The site on this calsequestrin, from a perching bird (Passeriformes), posed a mixed chemical problem. A binder had to cover the nonpolar side chains of strands and a neighbouring helix while leaving backbone groups and charged residues with partners or access to water. Every structure and outcome here reflects a computed view of the interface, and none was measured.

Target sequence: PDGIHIVAFAEGDDPDGFEFLETLKEVARDKRGDPKFSILWIDPDDFPLLVPSWEDTFDIDLSRPQLGVVNGTDPAGSVWMDMEDEEDLPGPEEVLEWLEEVLEGEFGDDEDEDG

Starting nanobody: DVQLVESGGGLVQPGGSLRLSCAASGRTFSTNDMGWFRQAPGKEREFVVAITPSGRTIDAVSLEGRFTISRDNAKNTVYLQINSLRPEDTAVYYCASRAPFPILFLSNLYGYPYWGQGTLVTVSS

Predicted starting complex, target first:
Amino acid sequence: PDGIHIVAFAEGDDPDGFEFLETLKEVARDKRGDPKFSILWIDPDDFPLLVPSWEDTFDIDLSRPQLGVVNGTDPAGSVWMDMEDEEDLPGPEEVLEWLEEVLEGEFGDDEDEDG
Amino acid sequence: DVQLVESGGGLVQPGGSLRLSCAASGRTFSTNDMGWFRQAPGKEREFVVAITPSGRTIDAVSLEGRFTISRDNAKNTVYLQINSLRPEDTAVYYCASRAPFPILFLSNLYGYPYWGQGTLVTVSS
Repeated sequence: PDGIHIVAFAEGDDPDGFEFLETLKEVARDKRGDPKFSILWIDPDDFPLLVPSWEDTFDIDLSRPQLGVVNGTDPAGSVWMDMEDEEDLPGPEEVLEWLEEVLEGEFGDDEDEDG
Repeated sequence: DVQLVESGGGLVQPGGSLRLSCAASGRTFSTNDMGWFRQAPGKEREFVVAITPSGRTIDAVSLEGRFTISRDNAKNTVYLQINSLRPEDTAVYYCASRAPFPILFLSNLYGYPYWGQGTLVTVSS
């Protein structure tokens, strides 16, 4: 039941990847101590043989930073942040708001807030 | 089955460094994924870092690169180097082991059947 994970794909050697990771570190500091908001970093350059499988499974482009919420029991039901404006990466507030919305909508009850 | 014994915990000052060790017994160390988790007082256990049998690593963003995992398959030992220690790093650190699994899910504590008893790291002046 707790196979829900936040996954960030970002190339550490790429300026956009580095910038996105700095944003995610700020989000993680804000949510420190809450394992529901733990963010896993994966550098696609470290796993080149798996990239095509991930891109196909999640319908995402790993040449760019990506942030998603993945359920280990239902990977096809993963949700990925829409970064339409590819010139501007999301800021920490946008990321946190998105994560809260996804985690609440996918994995929480609406009004009876889970502890 | 696998038995895991952590060591290296203790009292350290902020800004210091510490190396934790996890000695594994059993035949499957060299083929298993290994992870470090931690549990601070009053908090839930959280993922720190994992390493595959081939040496590929997966980190939690929250640790900001201050934690480095490595493994020595000849010694059946995994290490956790912790740098720039902060008071919030105070926790019991646990080593965990599991059969190989897709790397996107190695942060899931419920996927690890084998755990050590933990080693306490206390960061205070």

Numbering runs sequentially along each chain, without an antibody scheme. At the start, the binder's CDR3 loop set Ile103 and Leu104 against a patch formed by target Phe9, Ile42, Phe47, Trp54 and Phe58. Binder Asp59 and Val61 made backbone hydrogen bonds to target Trp41 and Ile39, and binder Glu64 formed a salt bridge with target Arg29. Each step mutated the parent, meaning the best design so far, and only improvements were carried forward.

## Step 1: positions 56 and 103

Arg56Phe with Ile103Leu greatly reduced predicted binding. Both original residues had rested on target Phe47, and Ile103 also met target Trp54. The variant could not be placed reliably, so the lost charge and the altered branching could not be weighed separately.

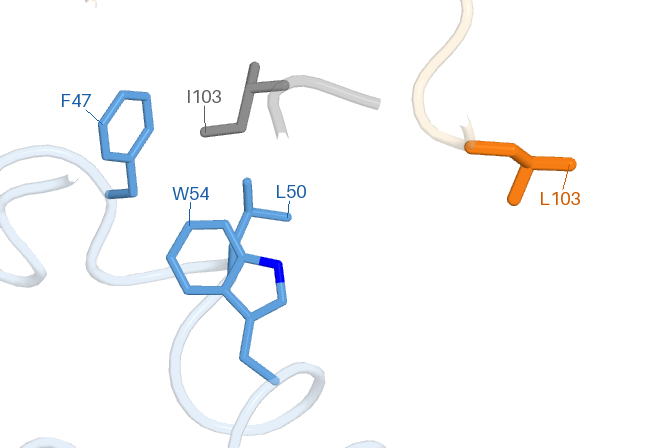
Ile103Leu is overlaid on the parent's pose near target Phe47, Leu50 and Trp54, with the old side chain gray, the new one orange and the target blue. Here and below, any dashes link polar atoms that lie close in one sampled model; only those that persist from model to model count as bonds in the text.

## Step 2: positions 57 and 108

With Thr57Val and Asn108Lys, predicted binding was sharply reduced. Binder Thr57 had only grazed target Phe47, while Asn108 lay against target His5. A long cation may have suited that histidine poorly, but no dependable complex emerged to check this.

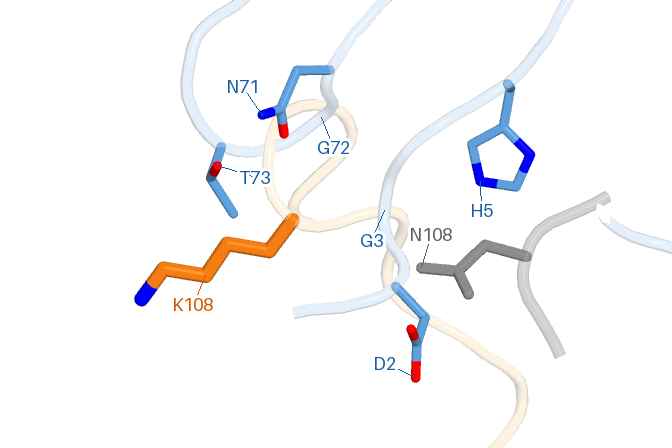
Asn108Lys is superimposed on the parent's pose beside target Asp2, His5 and Gly72.

## Step 3: positions 104, 105 and 110

Combining Leu104Val, Phe105Leu and Tyr110Asp severely reduced predicted binding. Binder Leu104 had occupied the hydrophobic patch, Phe105 covered target His5, Val70 and Gly72, and Tyr110 met target Asp2. Smaller side chains and an acid near Asp2 were plausible costs, though the new arrangement was uncertain.

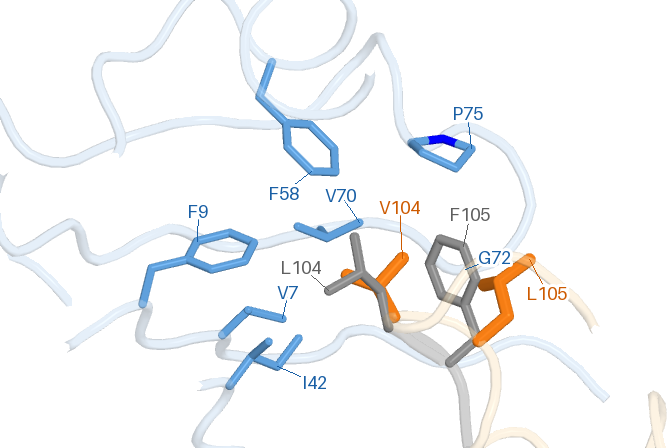
Leu104Val and Phe105Leu appear with target Phe9, Ile42, Phe58 and Val70.

## Step 4: positions 58 and 110

Ile58Asn and Tyr110Phe left predicted binding much reduced. The first put a polar amide where the binder had touched nonpolar target Leu40, and the second removed a hydroxyl from the ring beside target Asp2. Either could have mattered, and the variant had no trustworthy placement.

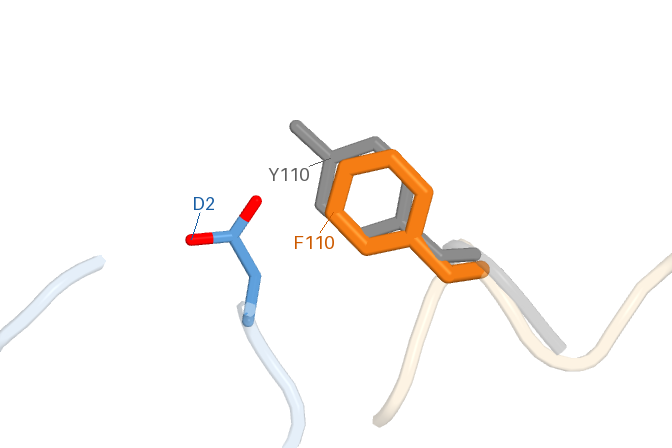
Tyr110Phe is laid onto the parent's pose next to target Asp2.

## Step 5: position 105

After Phe105Tyr, predicted binding was essentially unchanged, and the parent stayed. The ring kept target His5 and Gly72 but left Val70, and binder Ser107 lost its hydrogen bond to His5. The site apparently tolerated a hydroxyl without profiting from it.

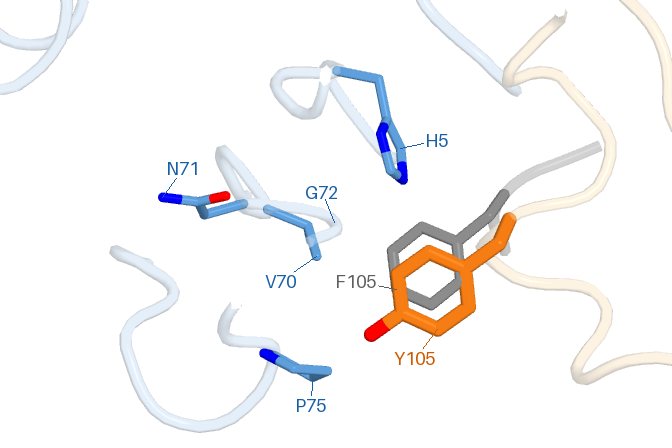
Phe105Tyr is shown among target His5, Val70, Gly72 and Pro75.

## Step 6: position 108

Asn108Leu alone reduced predicted binding. The asparagine had leaned on target His5, whereas the leucine variant found no clear position. Since the two are similar in size, the amide's polarity probably mattered, either to the interface or to the loop's shape.

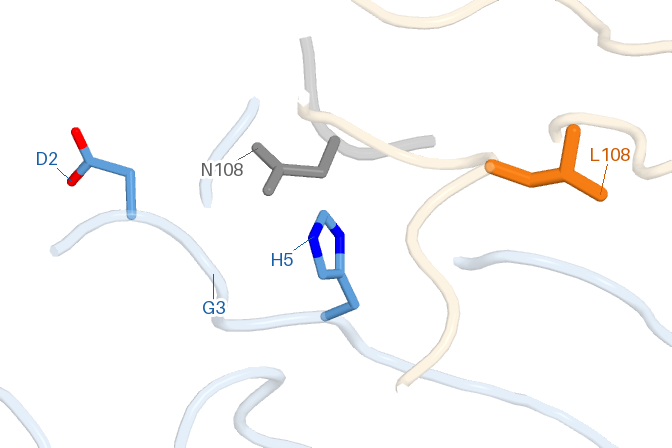
Asn108Leu is overlaid on the parent's pose by target Asp2, Gly3 and His5.

## Step 7: positions 58 and 108

Under Ile58Tyr and Asn108Met, predicted binding was greatly reduced. The former contacts with target Leu40 and His5 gave way to an ill-defined complex. A large ring may have crowded Leu40, but the binder had also lost its amide at 108 again.

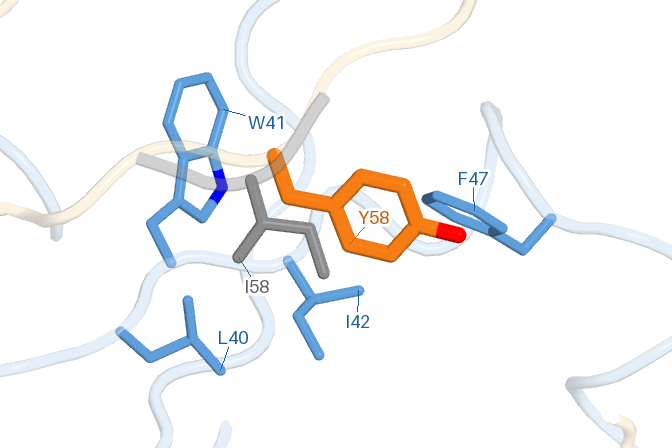
Ile58Tyr is drawn with target Leu40, Trp41, Ile42 and Phe47.

## Step 8: position 103

The single mutation Ile103Phe sharply reduced predicted binding. Isoleucine had fitted against target Phe47 and Trp54, and with phenylalanine the binder could not be located with confidence. These target rings seemed to prefer a compact aliphatic neighbour to another ring.

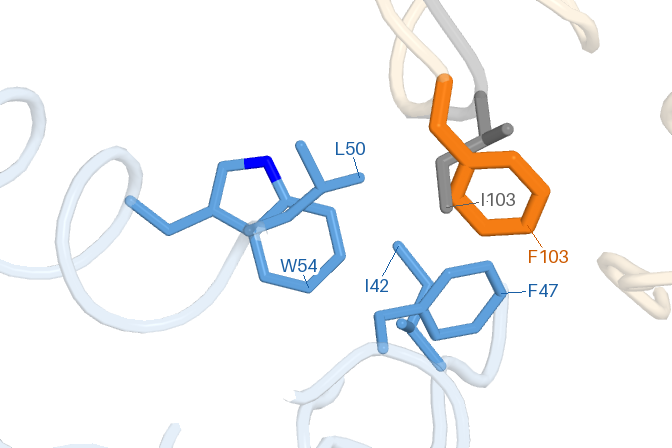
Ile103Phe appears beside target Ile42, Phe47, Leu50 and Trp54.

## Step 9: positions 107, 108 and 110

Ser107Tyr, Asn108Leu and Tyr110Asn together reduced predicted binding by a wide margin. Binder Ser107 had hydrogen-bonded to target His5, Asn108 had touched it, and Tyr110 had met target Asp2. The new contacts were unresolved, but the loss exceeded that of Asn108Leu alone, suggesting added harm from one or both companions.

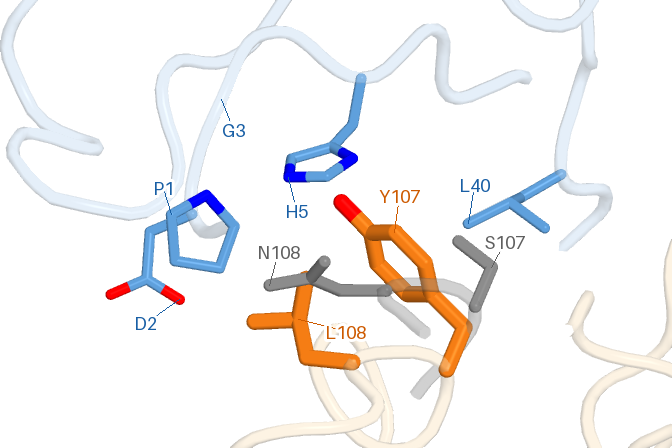
Ser107Tyr and Asn108Leu are shown with target Asp2, His5 and Leu40.

## Step 10: positions 57 and 103

When Thr57Val was paired with Ile103Leu, predicted binding was heavily reduced. Binder Thr57 had been marginal, while Ile103 engaged target Phe47 and Trp54. No credible pose remained. Branching next to the backbone may have mattered at 103, although leucine was never tested there alone.

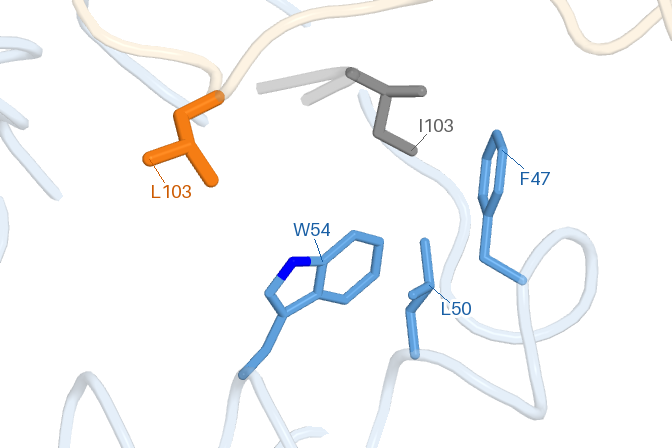
Ile103Leu is superimposed on the parent's pose near target Phe47, Leu50 and Trp54.

## Step 11: position 106

Leu106Ala improved predicted binding and gave a new parent. Leucine had made no lasting target contact, and alanine merely brushed target Leu40. Binder Leu104, Ser107 and Tyr110 even lost interactions with target Ile42, His5 and Asp2, respectively. The contacts did not explain the gain; a smaller residue perhaps let the loop settle more easily.

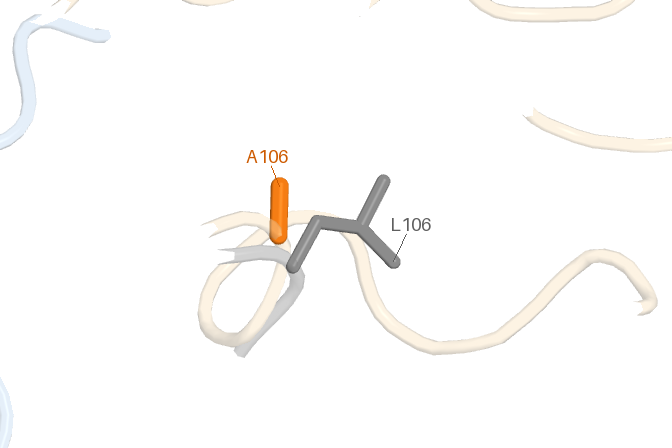
Leu106Ala is shown with no target residue near enough to draw.

## Step 12: positions 59, 103 and 104

With Asp59Glu, Ile103Val and Leu104Ile, predicted binding improved, and all three entered the parent. Glu59 kept the hydrogen bond to target Trp41, as expected for a bond between backbones. Val103 held target Phe47 and Trp54 but released Ile42. Binder residue 104 exchanged target Val7 and Phe9 for Ile42 and Trp54, retaining Phe58. The branched pair may have fitted the patch better, but no mutation could be credited individually.

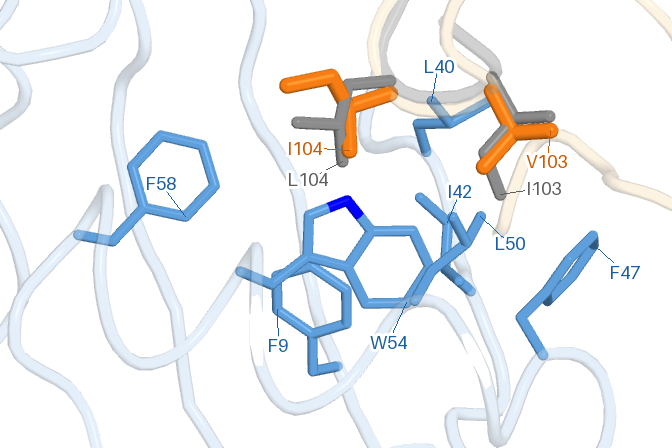
Leu104Ile and Ile103Val appear among target Phe9, Ile42, Phe47, Trp54 and Phe58.

## Step 13: positions 58, 105 and 108

Ile58Val, Phe105Tyr and Asn108Trp greatly reduced predicted binding. In the parent, Ile58 met target Leu40 and Phe47, Phe105 spanned target His5, Val70, Gly72 and Pro75, and Asn108 touched His5. The variant's placement was unreliable. Tyrosine had been tolerated earlier, which cast more suspicion on the bulky tryptophan or the shorter valine.

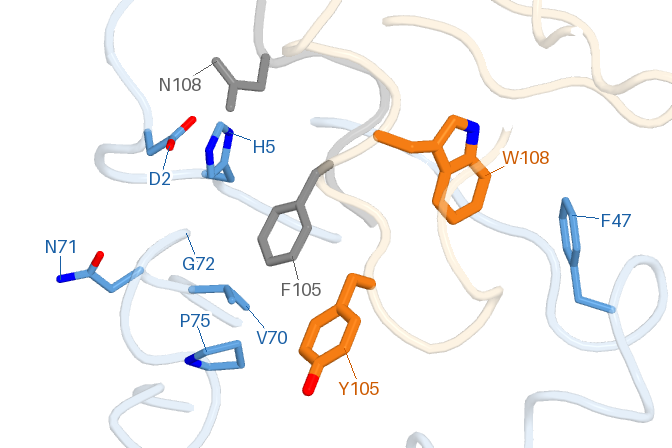
Phe105Tyr and Asn108Trp are overlaid on the parent's pose by target His5, Val70, Gly72 and Pro75.

## Step 14: positions 57 and 104

Thr57Ile with Ile104Val left predicted binding about level, so neither was kept. Binder residue 57 lost its faint contact with target Phe47, which binder Thr52 now reached. Val104 retained target Ile42 and traded Trp54 and Phe58 for Val7, suggesting that the patch allowed more than one packing arrangement.

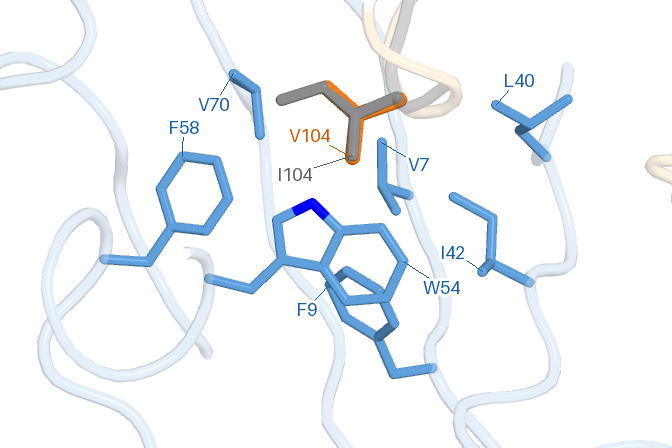
Ile104Val is drawn with target Val7, Ile42, Trp54 and Phe58.

## Step 15: positions 58, 108 and 110

Following Ile58Val, Asn108Leu and Tyr110His, predicted binding was strongly reduced, and the binder shifted. Val58 added target Ile42, Leu108 moved from target His5 to Leu40, and His110 left target Pro1 to skim His5. Binder Phe105 gained target Trp54, but Val103 lost target Phe47, and Ile104 lost Ile42 and Trp54. The new contacts apparently failed to repay that disturbed central packing.

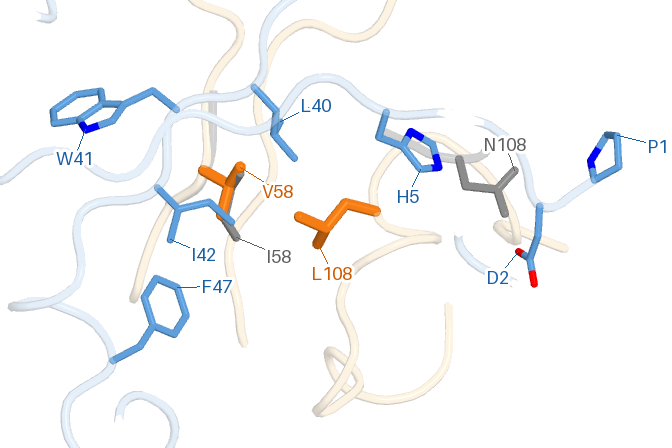
Ile58Val and Asn108Leu appear with target His5, Leu40, Ile42 and Phe47.

## Step 16: positions 56 and 103

Arg56Gly and Val103Ile improved predicted binding, and both were kept. Arginine had lain on target Asp46 and Phe47, hydrogen-bonding to the Asp46 backbone; glycine scarcely reached either. Ile103, like valine, met target Phe47 and Trp54. Binder Thr52 gained target Phe47, Ile58 gained target Ile42, Ile104 swapped Ile42 for target Phe9, and Asn108 left target His5. A more flexible CDR2 or the added bulk at 103 may have encouraged this repacking.

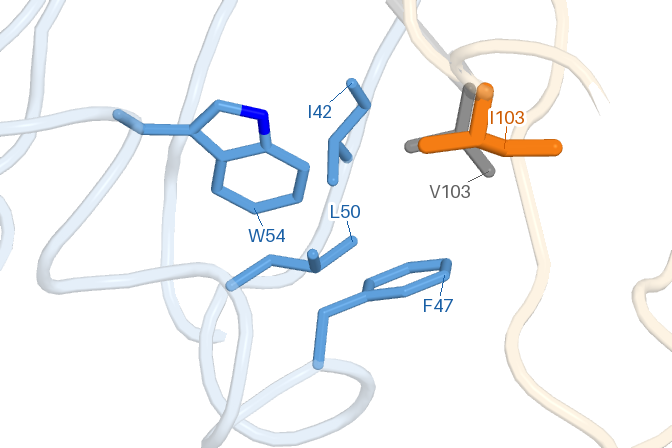
Val103Ile is shown against target Ile42, Phe47, Leu50 and Trp54.

## What the predictions favored

The best design came from step 16 and differed from the start by Arg56Gly, Asp59Glu, Leu104Ile and Leu106Ala. Its predicted binding was greatly improved over the start, and its interface was modelled confidently.

Final sequence: DVQLVESGGGLVQPGGSLRLSCAASGRTFSTNDMGWFRQAPGKEREFVVAITPSGGTIEAVSLEGRFTISRDNAKNTVYLQINSLRPEDTAVYYCASRAPFPIIFASNLYGYPYWGQGTLVTVSS

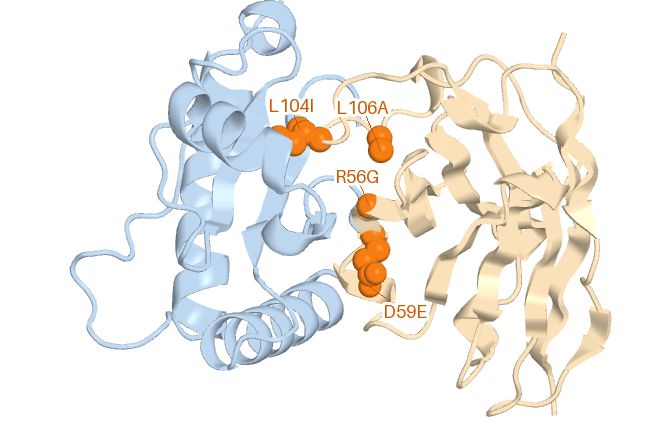
The whole final complex shows the target in pale blue and the binder in pale orange, with side chains that differ from the start as orange spheres.

The predictions favored compact, beta-branched hydrophobic residues at binder positions 103 and 104, facing the target's aromatic patch. They also favored an aromatic ring at 105 by target His5 and Gly72, and isoleucine at 58 on target Leu40 and Ile42. Around this core, binder residues 59 and 61 kept their backbone hydrogen bonds. Framework Phe47 on target Leu40, Val61 on target Leu24 and Trp41, and the Glu64 salt bridge persisted, though these three were never mutated.

Small residues were favored at binder 106 and, less certainly, at 56, even as some hydrogen bonds disappeared. The changes to avoid were phenylalanine at 103 and leucine at 108. Evidence from combined mutations also argued against leucine at 103, replacing Ile58 or Tyr110, and the other substitutes tried for Asn108.